# A nanobody against a Gemmobacter I78-family inhibitor, one substitution at a time

The target was a peptidase inhibitor I78 family protein from Gemmobacter, and the binder was a nanobody. The structures and binding effects described here are all computed estimates, which only experiments could confirm.

Target sequence: MKMVFLAGAMMATLAACEPMGVPVVDQPNPNQCGAYDLQYLVGSPDTVLQTMRFNKPVRIIKPGMAVTMDYNPDRINFDLDRYNMISRVTCG

Starting nanobody: QVQLVESGGSLVQPGGSLRLSCAASGRTFSIKGMGWFRQAPGKEREFVAAILWISPDPNYADSAKGRFTLSRDNTKNTVYLQMNSLKPDDTAVYYCAADTDWGGLESLSEYLYWGQGTQVTVSS

Predicted starting complex, target first:
């Protein structure tokens, strides 16, 4: 799903730099699974994951792999590149 | 180099329960997760449940949610499938599979190692 950020002209004027002009549907918490604390793993080989245990559901996504259409904000997604390096860590 | 042995398949009546087990042996250090698939006569093999060792909870097919529970022995490469509220549509050969390459959990093509299967028959 493509996210289009529309900064309305009203957003240009404020002490509050929040994206108030974005059409608002309540957004899922992008850090509900704790992915922000795992960004240090980006650029690491997948083998570092073998010694870890997570308290949230985990999905490993490899290039070309079909993923389920469900969204789970508690699930940690580790994307791997074609060299088996962690390229992205997100919730979903 | 990984061998999987299923057990526990049986004939049961509708509404009954069974517990399947799958024990892995051989080069088990390479196993990153394990799962259960099933194949009914004349149908394609389909996903039932699976777990990655690094994750706390299993994933389930929609047909299994709420009725089946996958669990892991804490100290061994053994998984169990507790099947409750069994229906005739659950009749199938159940196969254990081992994931050694960060598979997609639900995709048959991601599993290199399979057991021989154990027959589950739900019939009155």
């Amino acid at each position: 799903m493509k996210m289009v950020f529309l900064a309305g002209a009203m957003m240009a004027t404020l002490a509050a730099c929040e994206p108030m002009g974005v059409p608002v549907v309540d957004q899922p918490n992008p850090n509900q699974c704790g992915a922000y604390d795992l960004q240090y793993l980006v650029g690491s080989p997948d083998t570092v994951l073998q010694t870890m245990r997570f308290n949230k559901p985990v999905r490993i996504i490899k290039p070309g792999m079909a993923v389920t259409m469900d969204y789970n904000p508690d699930r940690i997604n580790f994307d791997l590149d074609r060299y088996n390096m962690i390229s992205r860590v997100t919730c979903g | 180099q990984v061998q999987l042995v299923e057990s526990g398949g049986s004939l049961v009546q509708p509404g009954g329960s069974l517990r399947l087990s799958c024990a892995a042996s051989g080069r088990t250090f390479s196993i990153k997760g394990m799962g259960w698939f099933r194949q009914a006569p004349g149908k394609e093999r389909e996903f039932v449940a699976a777990i990655l060792w690094i994750s706390p909870d299993p994933n389930y097919a929609d047909s299994a949610k709420g009725r089946f529970t996958l669990s892991r022995d804490n100290t061994k490469n053994t998984v169990y499938l507790q099947m409750n509220s069994l229906k005739p549509d659950d009749t199938a050969v159940y196969y254990c599979a081992a994931d050694t390459d960060w598979g997609g959990l639900e995709s048959l093509s991601e599993y290199l190692y399979w057991g021989q299967g154990t027959q589950v028959t739900v019939s009155s």

Residues are numbered sequentially along each chain shown.

In the starting model, the nanobody used mainly its second and third CDR loops. From CDR2, Ile54 rested against the target's Phe54 and Val58 and shared a backbone hydrogen bond with Phe54. Ser55 reached the backbone of the target's Val58, while Pro56 lay over Phe54, Asn55 and Lys56. From CDR3, Trp102 covered the target's Asp46, Leu49, Gln50 and Ile60 and hydrogen-bonded to Asp46. The binder's Asp101 and Glu110 both formed salt bridges with the target's Lys62. In CDR1, Lys32 touched Gln50. One blemish was framework Arg72, which sat near the target's Arg53, a like charge.

## Trial 1: S107L

This substitution, late in CDR3, exchanged a small polar side chain for a larger greasy one. Predicted binding was essentially unchanged, so the starting design remained the current lead. Ser107 had made no steady contact, whereas Leu107 lay against the target's Met65. That pairing suits two nonpolar side chains, but here the added contact brought no predicted gain.

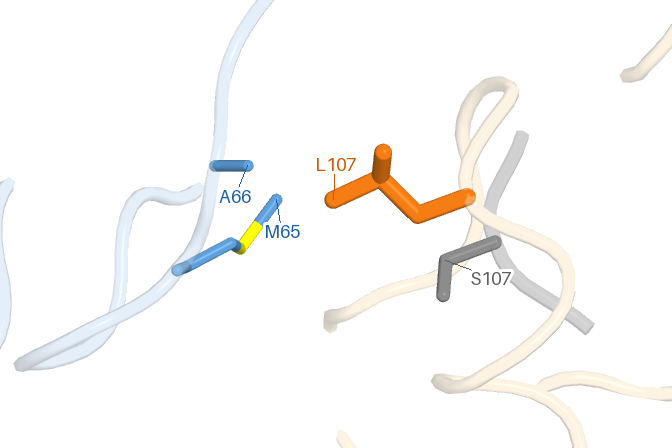
Close-up of S107L, with the old side chain in gray, the new one in orange and the target's Met65 and Ala66 in blue. The close-ups each come from a single predicted structure, whose polar contacts are dashed; the discussion ignores those that don't recur across predictions.

## Trial 2: L52K and S55T

Two CDR2 positions changed together, L52K and S55T. Predicted binding was reduced, and neither was kept. Leu52 had only grazed the target's Val58 and Ile60, while Ser55 had hydrogen-bonded to the backbone of Val58. The model could place neither replacement reliably. A charged lysine is probably a poor match for that nonpolar pair, but the trial cannot divide the blame between the two substitutions.

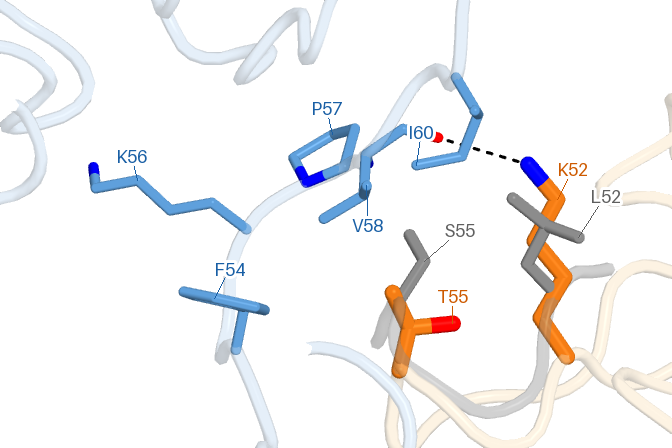
Close-up of L52K and S55T beside the target's Phe54, Lys56, Pro57, Val58 and Ile60.

## Trial 3: G103A

Position 103 follows Trp102 in CDR3, and G103A added a single methyl group there. Predicted binding was improved, and the alanine was carried forward in a new current lead. Gly103 had no steady target contact; Ala103 only brushed Met65, and Trp102 lost its contact with the target's Gln50. These contacts do not explain the gain. Alanine is less flexible than glycine, so a steadier loop is one possible reason.

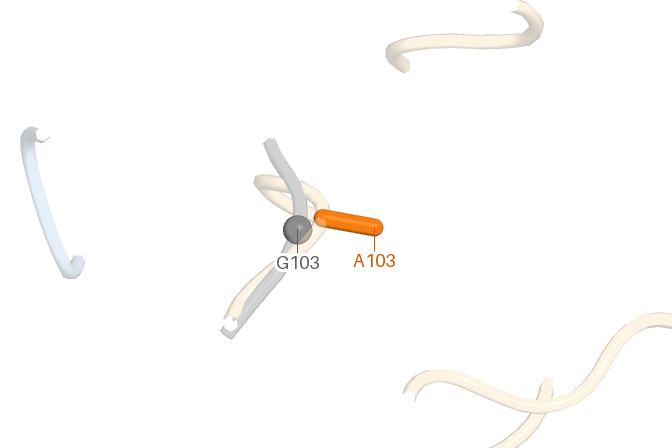
Close-up of G103A in the binder's CDR3.

## Trial 4: S107L

S107L was tried again, now alongside Ala103. This time predicted binding was improved, and Leu107 joined the current lead. Ser107 had made only slight contact with the target's Ala66; Leu107 covered both Met65 and Ala66. The larger nonpolar surface plausibly helped, although the same substitution had made no difference with Gly103, so its value seems to depend on the surrounding loop.

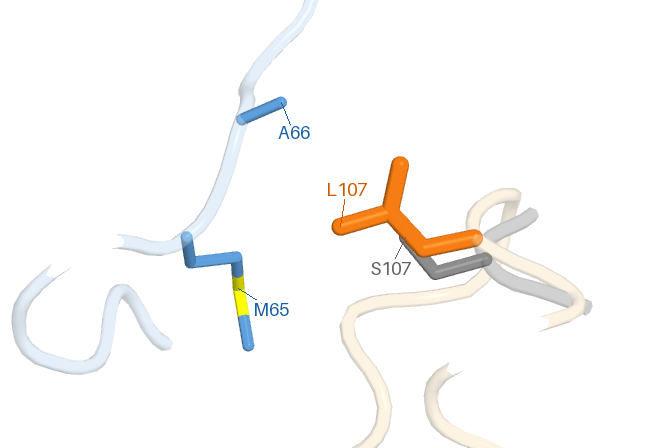
Close-up of S107L beside the target's Met65 and Ala66.

## Trial 5: P56I and L107S

One substitution fell in CDR2, P56I, and the other, L107S, restored the original serine in CDR3. Together they reduced predicted binding, and the current lead stood. Ile56 kept contact with the target's Asn55, gave up Lys56 and gained a backbone hydrogen bond with Phe54. Nearby, Ser55 switched its hydrogen bond from the backbone of Val58 to that of Lys56, and the binder's Asp57 settled on the target's Lys56 and Pro57. Ser107, meanwhile, lost the contacts with Met65 and Ala66. That loss may explain the decline, but this pair alone could not prove it.

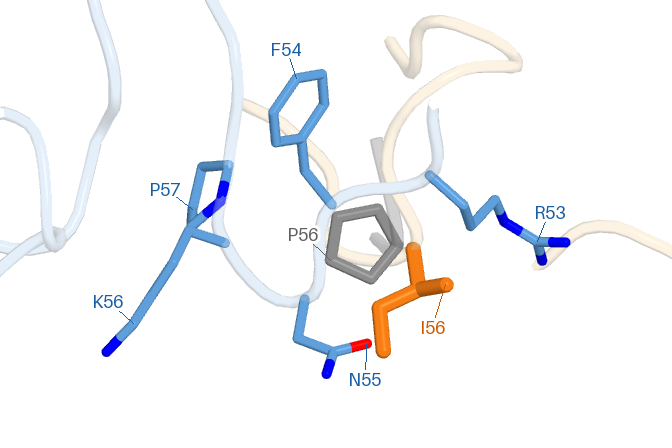
Close-up of P56I beside the target's Arg53, Phe54, Asn55, Lys56 and Pro57.

## Trial 6: E110S

Near the end of CDR3, E110S replaced an acidic side chain with a short, uncharged one. Predicted binding was reduced, so Glu110 stayed. The glutamate had formed a salt bridge with the target's Lys62; the serine made no steady contact, and Leu107 also came away from Met65. Losing the charge opposite a lysine is a likely part of the cost.

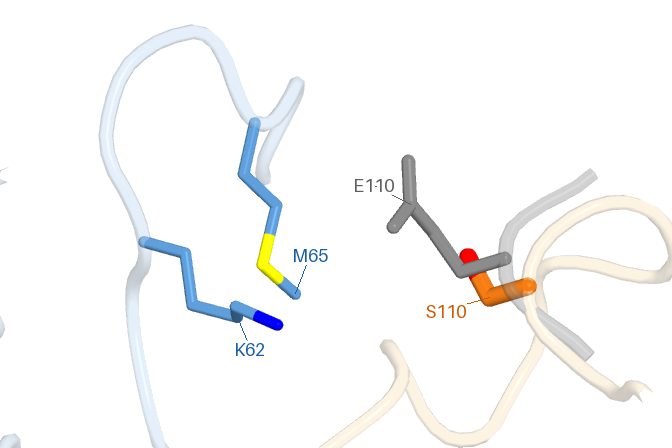
Close-up of E110S beside the target's Lys62 and Met65.

## Trial 7: L105V

L105V trimmed a nonpolar side chain in the middle of CDR3. Predicted binding was greatly reduced, and the substitution was dropped. Leu105 had made only marginal contact with the target's Val58, and Val105 had no dependable placement. So large a drop is out of proportion to the contact lost; perhaps the leucine's size matters more to the loop than to the target.

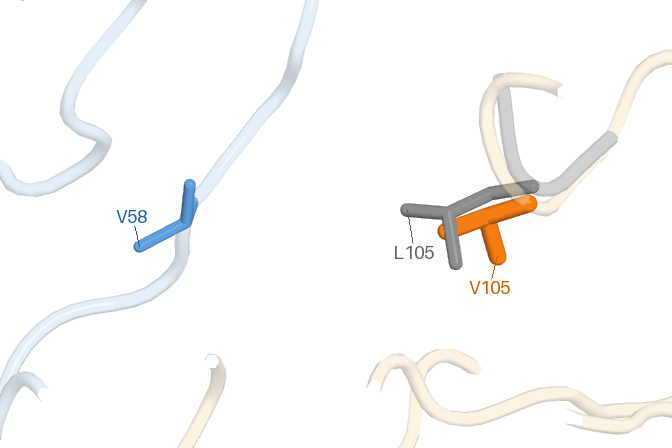
Close-up of L105V beside the target's Val58.

## Trial 8: E110D

E110D kept the negative charge but shortened the side chain. Predicted binding was greatly reduced, leaving the current lead in place. Glu110 had its salt bridge with the target's Lys62, whereas the model could not settle Asp110. Charge alone evidently was not enough, and reach probably matters too. Why aspartate fared worse than serine is not clear from the contacts.

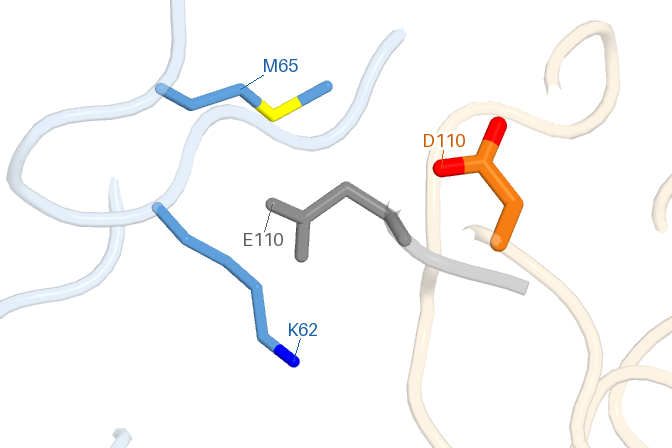
Close-up of E110D beside the target's Lys62 and Met65.

## Trial 9: P56I

Here P56I was tested without any change at position 107. Predicted binding was unchanged, and Pro56 was retained. Ile56 again gained the backbone hydrogen bond with the target's Phe54 and kept Asn55 while losing Lys56. Around it, Leu52 now met Ile60, Ser55 moved its hydrogen bond to the backbone of Lys56, and Asp57 touched Lys56. In exchange, Ile54 lost Val58 and Asp101 lost its backbone hydrogen bond to Lys62. Gains and losses may simply have balanced. Since the isoleucine was neutral alone, the decline in trial 5 most likely came from removing Leu107.

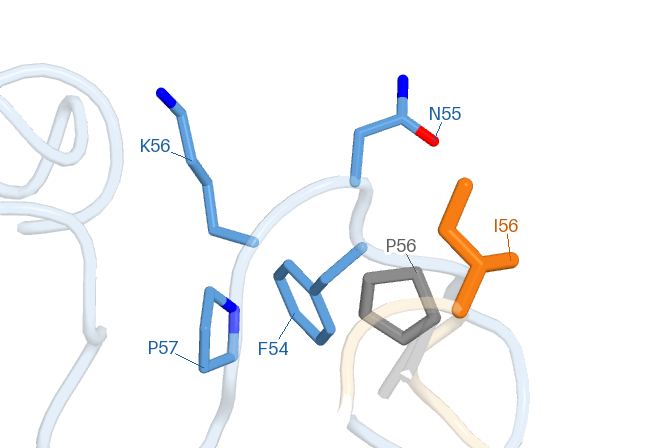
Close-up of P56I beside the target's Phe54, Asn55, Lys56 and Pro57.

## Trial 10: E110Y

E110Y put a bulky aromatic side chain where the glutamate had been. It greatly reduced predicted binding and was not adopted. The salt bridge with the target's Lys62 had no counterpart, because Tyr110 could not be placed with confidence. Tyrosine has the size but not the negative charge, which fits a need for both at this position.

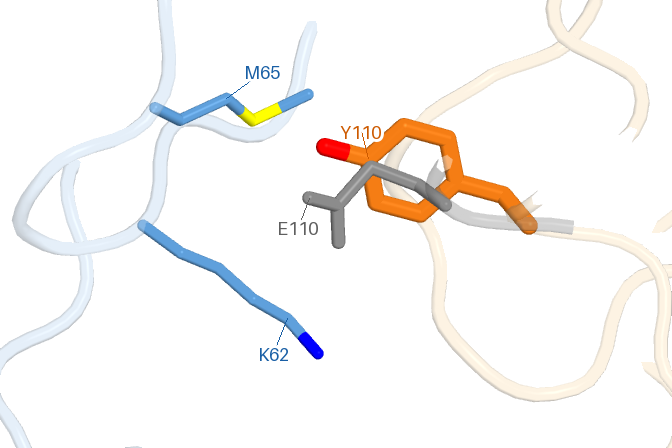
Close-up of E110Y beside the target's Lys62 and Met65.

## Trial 11: I54R

I54R introduced a long, positively charged side chain at the centre of CDR2. The result was a large reduction in predicted binding, and Ile54 remained. It had been nestled against the target's Leu49, Phe54 and Val58, with a backbone hydrogen bond to Phe54; Arg54 found no reliable position. A charge is a poor fit for such nonpolar surroundings, and the target's own Arg53 is close by.

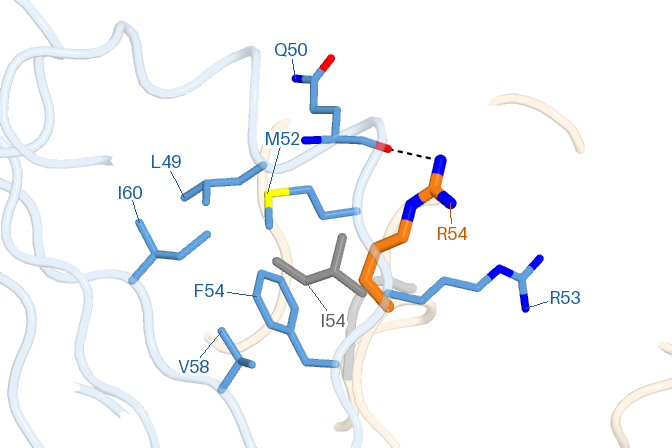
Close-up of I54R beside the target's Leu49, Gln50, Met52, Arg53, Phe54, Val58 and Ile60.

## Trial 12: I54Y

The same position then received an aromatic side chain, I54Y. Predicted binding was again greatly reduced, and the substitution was discarded. The isoleucine's contacts with Leu49, Phe54 and Val58 were not reliably replaced, as Tyr54 had no trustworthy placement. Tyrosine is uncharged, so charge cannot be the whole problem; its bulk may be too much for this spot.

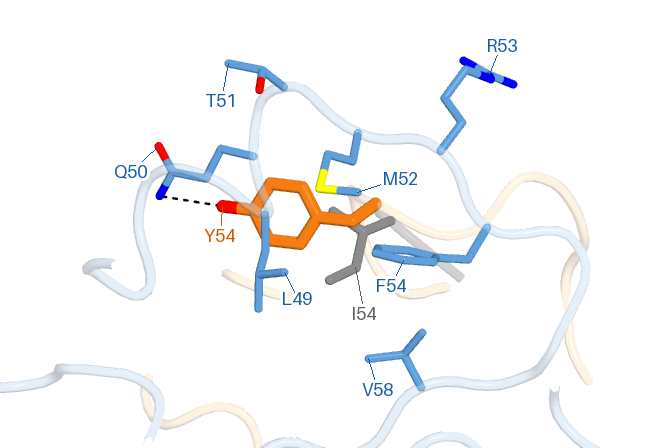
Close-up of I54Y beside the target's Leu49, Gln50, Thr51, Met52, Arg53, Phe54 and Val58.

## Trial 13: P56D and D99M

This trial joined P56D in CDR2 with D99M at the start of CDR3. Predicted binding was improved, and both substitutions entered the current lead. Asp56 formed a salt bridge with the target's Arg53, a backbone hydrogen bond with Phe54 and contact with Asn55, losing Lys56. Position 99 had no steady target contact before or after. The neighbouring shifts matched those seen with Ile56, which had been neutral, so the new salt bridge is the most visible candidate for the gain. Still, D99M was never tested alone, and its share is unknown.

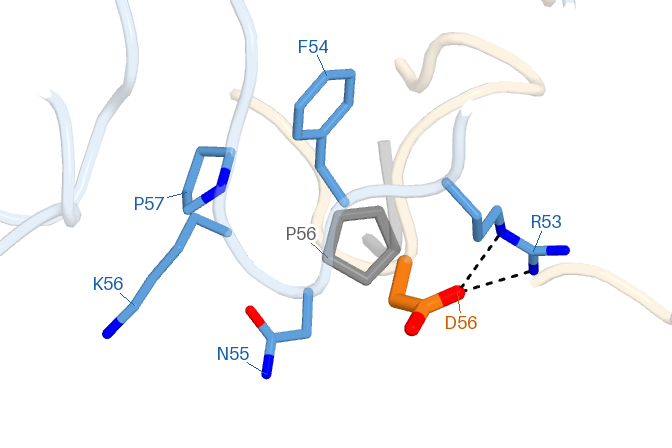
Close-up of P56D beside the target's Arg53, Phe54, Asn55, Lys56 and Pro57.

## Trial 14: L107Y

L107Y replaced the leucine with a larger, partly polar aromatic. Predicted binding was reduced, and Leu107 was kept. Tyr107 still lay on Met65 and added a hydrogen bond to the backbone of the target's Ala66, but Ala103 lost its own contact with Met65. The bulkier ring may have disturbed that neighbour, at a cost the extra hydrogen bond did not repay.

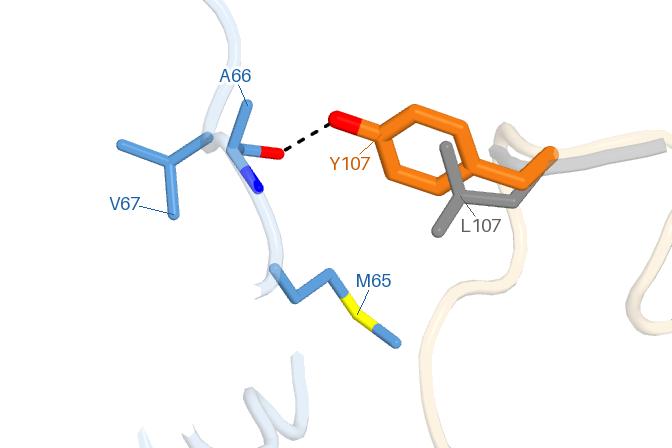
Close-up of L107Y beside the target's Met65, Ala66 and Val67.

## Trial 15: L52P

In CDR2, L52P substituted a rigid proline for a flexible nonpolar side chain. Predicted binding was greatly reduced, so the leucine stayed. Leu52 had been in contact with the target's Val58 and Ile60, and Pro52 could not be placed dependably. Proline is nonpolar too, which suggests that its rigidity or smaller reach was the difficulty.

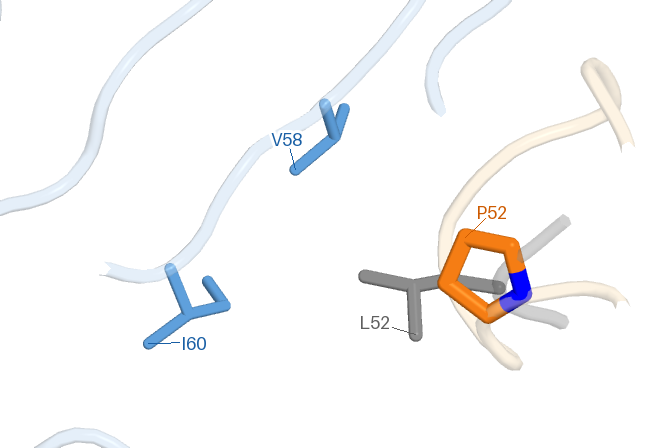
Close-up of L52P beside the target's Val58 and Ile60.

## Trial 16: P58N

P58N, at the far end of CDR2, exchanged a rigid residue for a polar, more flexible one. Predicted binding was greatly reduced, and Pro58 was retained. It had only skimmed the target's Pro57, and Asn58 had no confident position. So little contact cannot account for the drop; the proline may instead help hold the loop in shape.

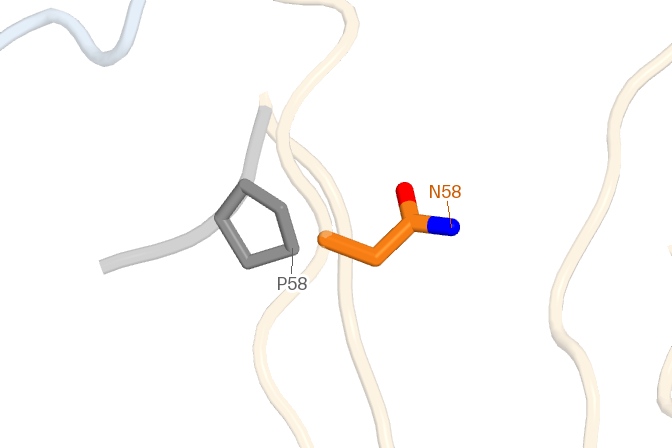
Close-up of P58N in the binder's CDR2.

## Trial 17: I54M

I54M kept position 54 nonpolar but made it longer and unbranched. Predicted binding was reduced, and the current lead was left as it was. Met54 preserved the contacts with Leu49 and Phe54 and the backbone hydrogen bond, and even added Val58 and Ile60. Leu105 gained Arg59, while Leu52 lost Ile60. More contact therefore did not mean better predicted binding; methionine's greater flexibility is one possible reason.

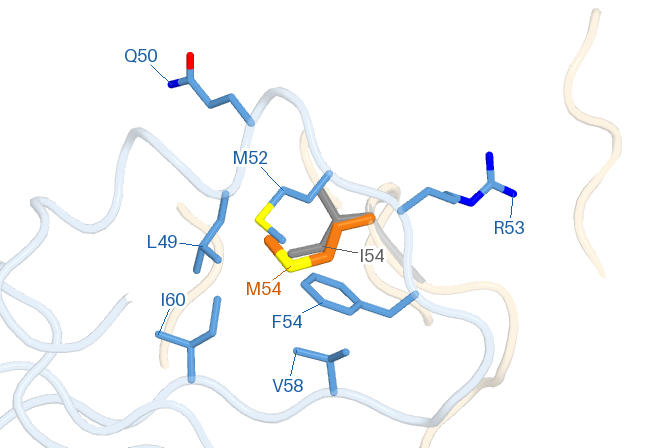
Close-up of I54M beside the target's Leu49, Gln50, Met52, Arg53, Phe54, Val58 and Ile60.

## The final design

The best design was the lead from trial 13, carrying P56D, D99M, G103A and S107L. Its predicted binding was greatly improved over the start, with moderate confidence in the modelled interface.

Final nanobody: QVQLVESGGSLVQPGGSLRLSCAASGRTFSIKGMGWFRQAPGKEREFVAAILWISDDPNYADSAKGRFTLSRDNTKNTVYLQMNSLKPDDTAVYYCAAMTDWAGLELLSEYLYWGQGTQVTVSS

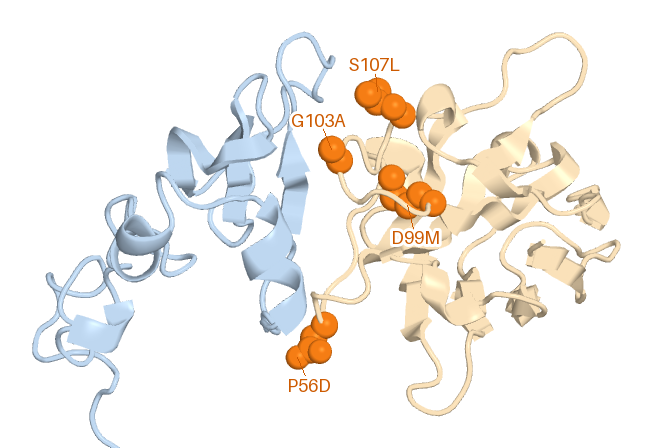
The whole final complex, with the target in pale blue, the binder in pale orange and the side chains that differ from the start as orange spheres.

## What this target wants from a binder

The predictions favor a nonpolar CDR2 centre facing the target's Leu49, Phe54, Val58 and Ile60. Isoleucine at 54 outdid arginine, tyrosine and methionine, so this spot seems to want a compact, branched side chain. Leucine suits position 52; proline failed there, and lysine did so only in company with S55T. Pro58 and Leu105 are also best left alone, despite their slight contacts.

Beside that patch, the target's Arg53 and Lys62 invite negative charge. Aspartate at 56 is favored, though its benefit was never separated from that of D99M. Glutamate at 110 outdid serine, aspartate and tyrosine. In the final model, however, it rested on Met65 while Asp101 held the salt bridge with Lys62, so its role is not settled.

Near Met65, the predictions favor leucine at 107 over serine or tyrosine, at least once alanine occupies 103. Trp102, never varied, spans Asp46 to Ile60 in the model and is sensibly preserved. What to avoid is charge or excess bulk at position 54, a shortened acid at 110, and the assumption that an added contact must strengthen predicted binding.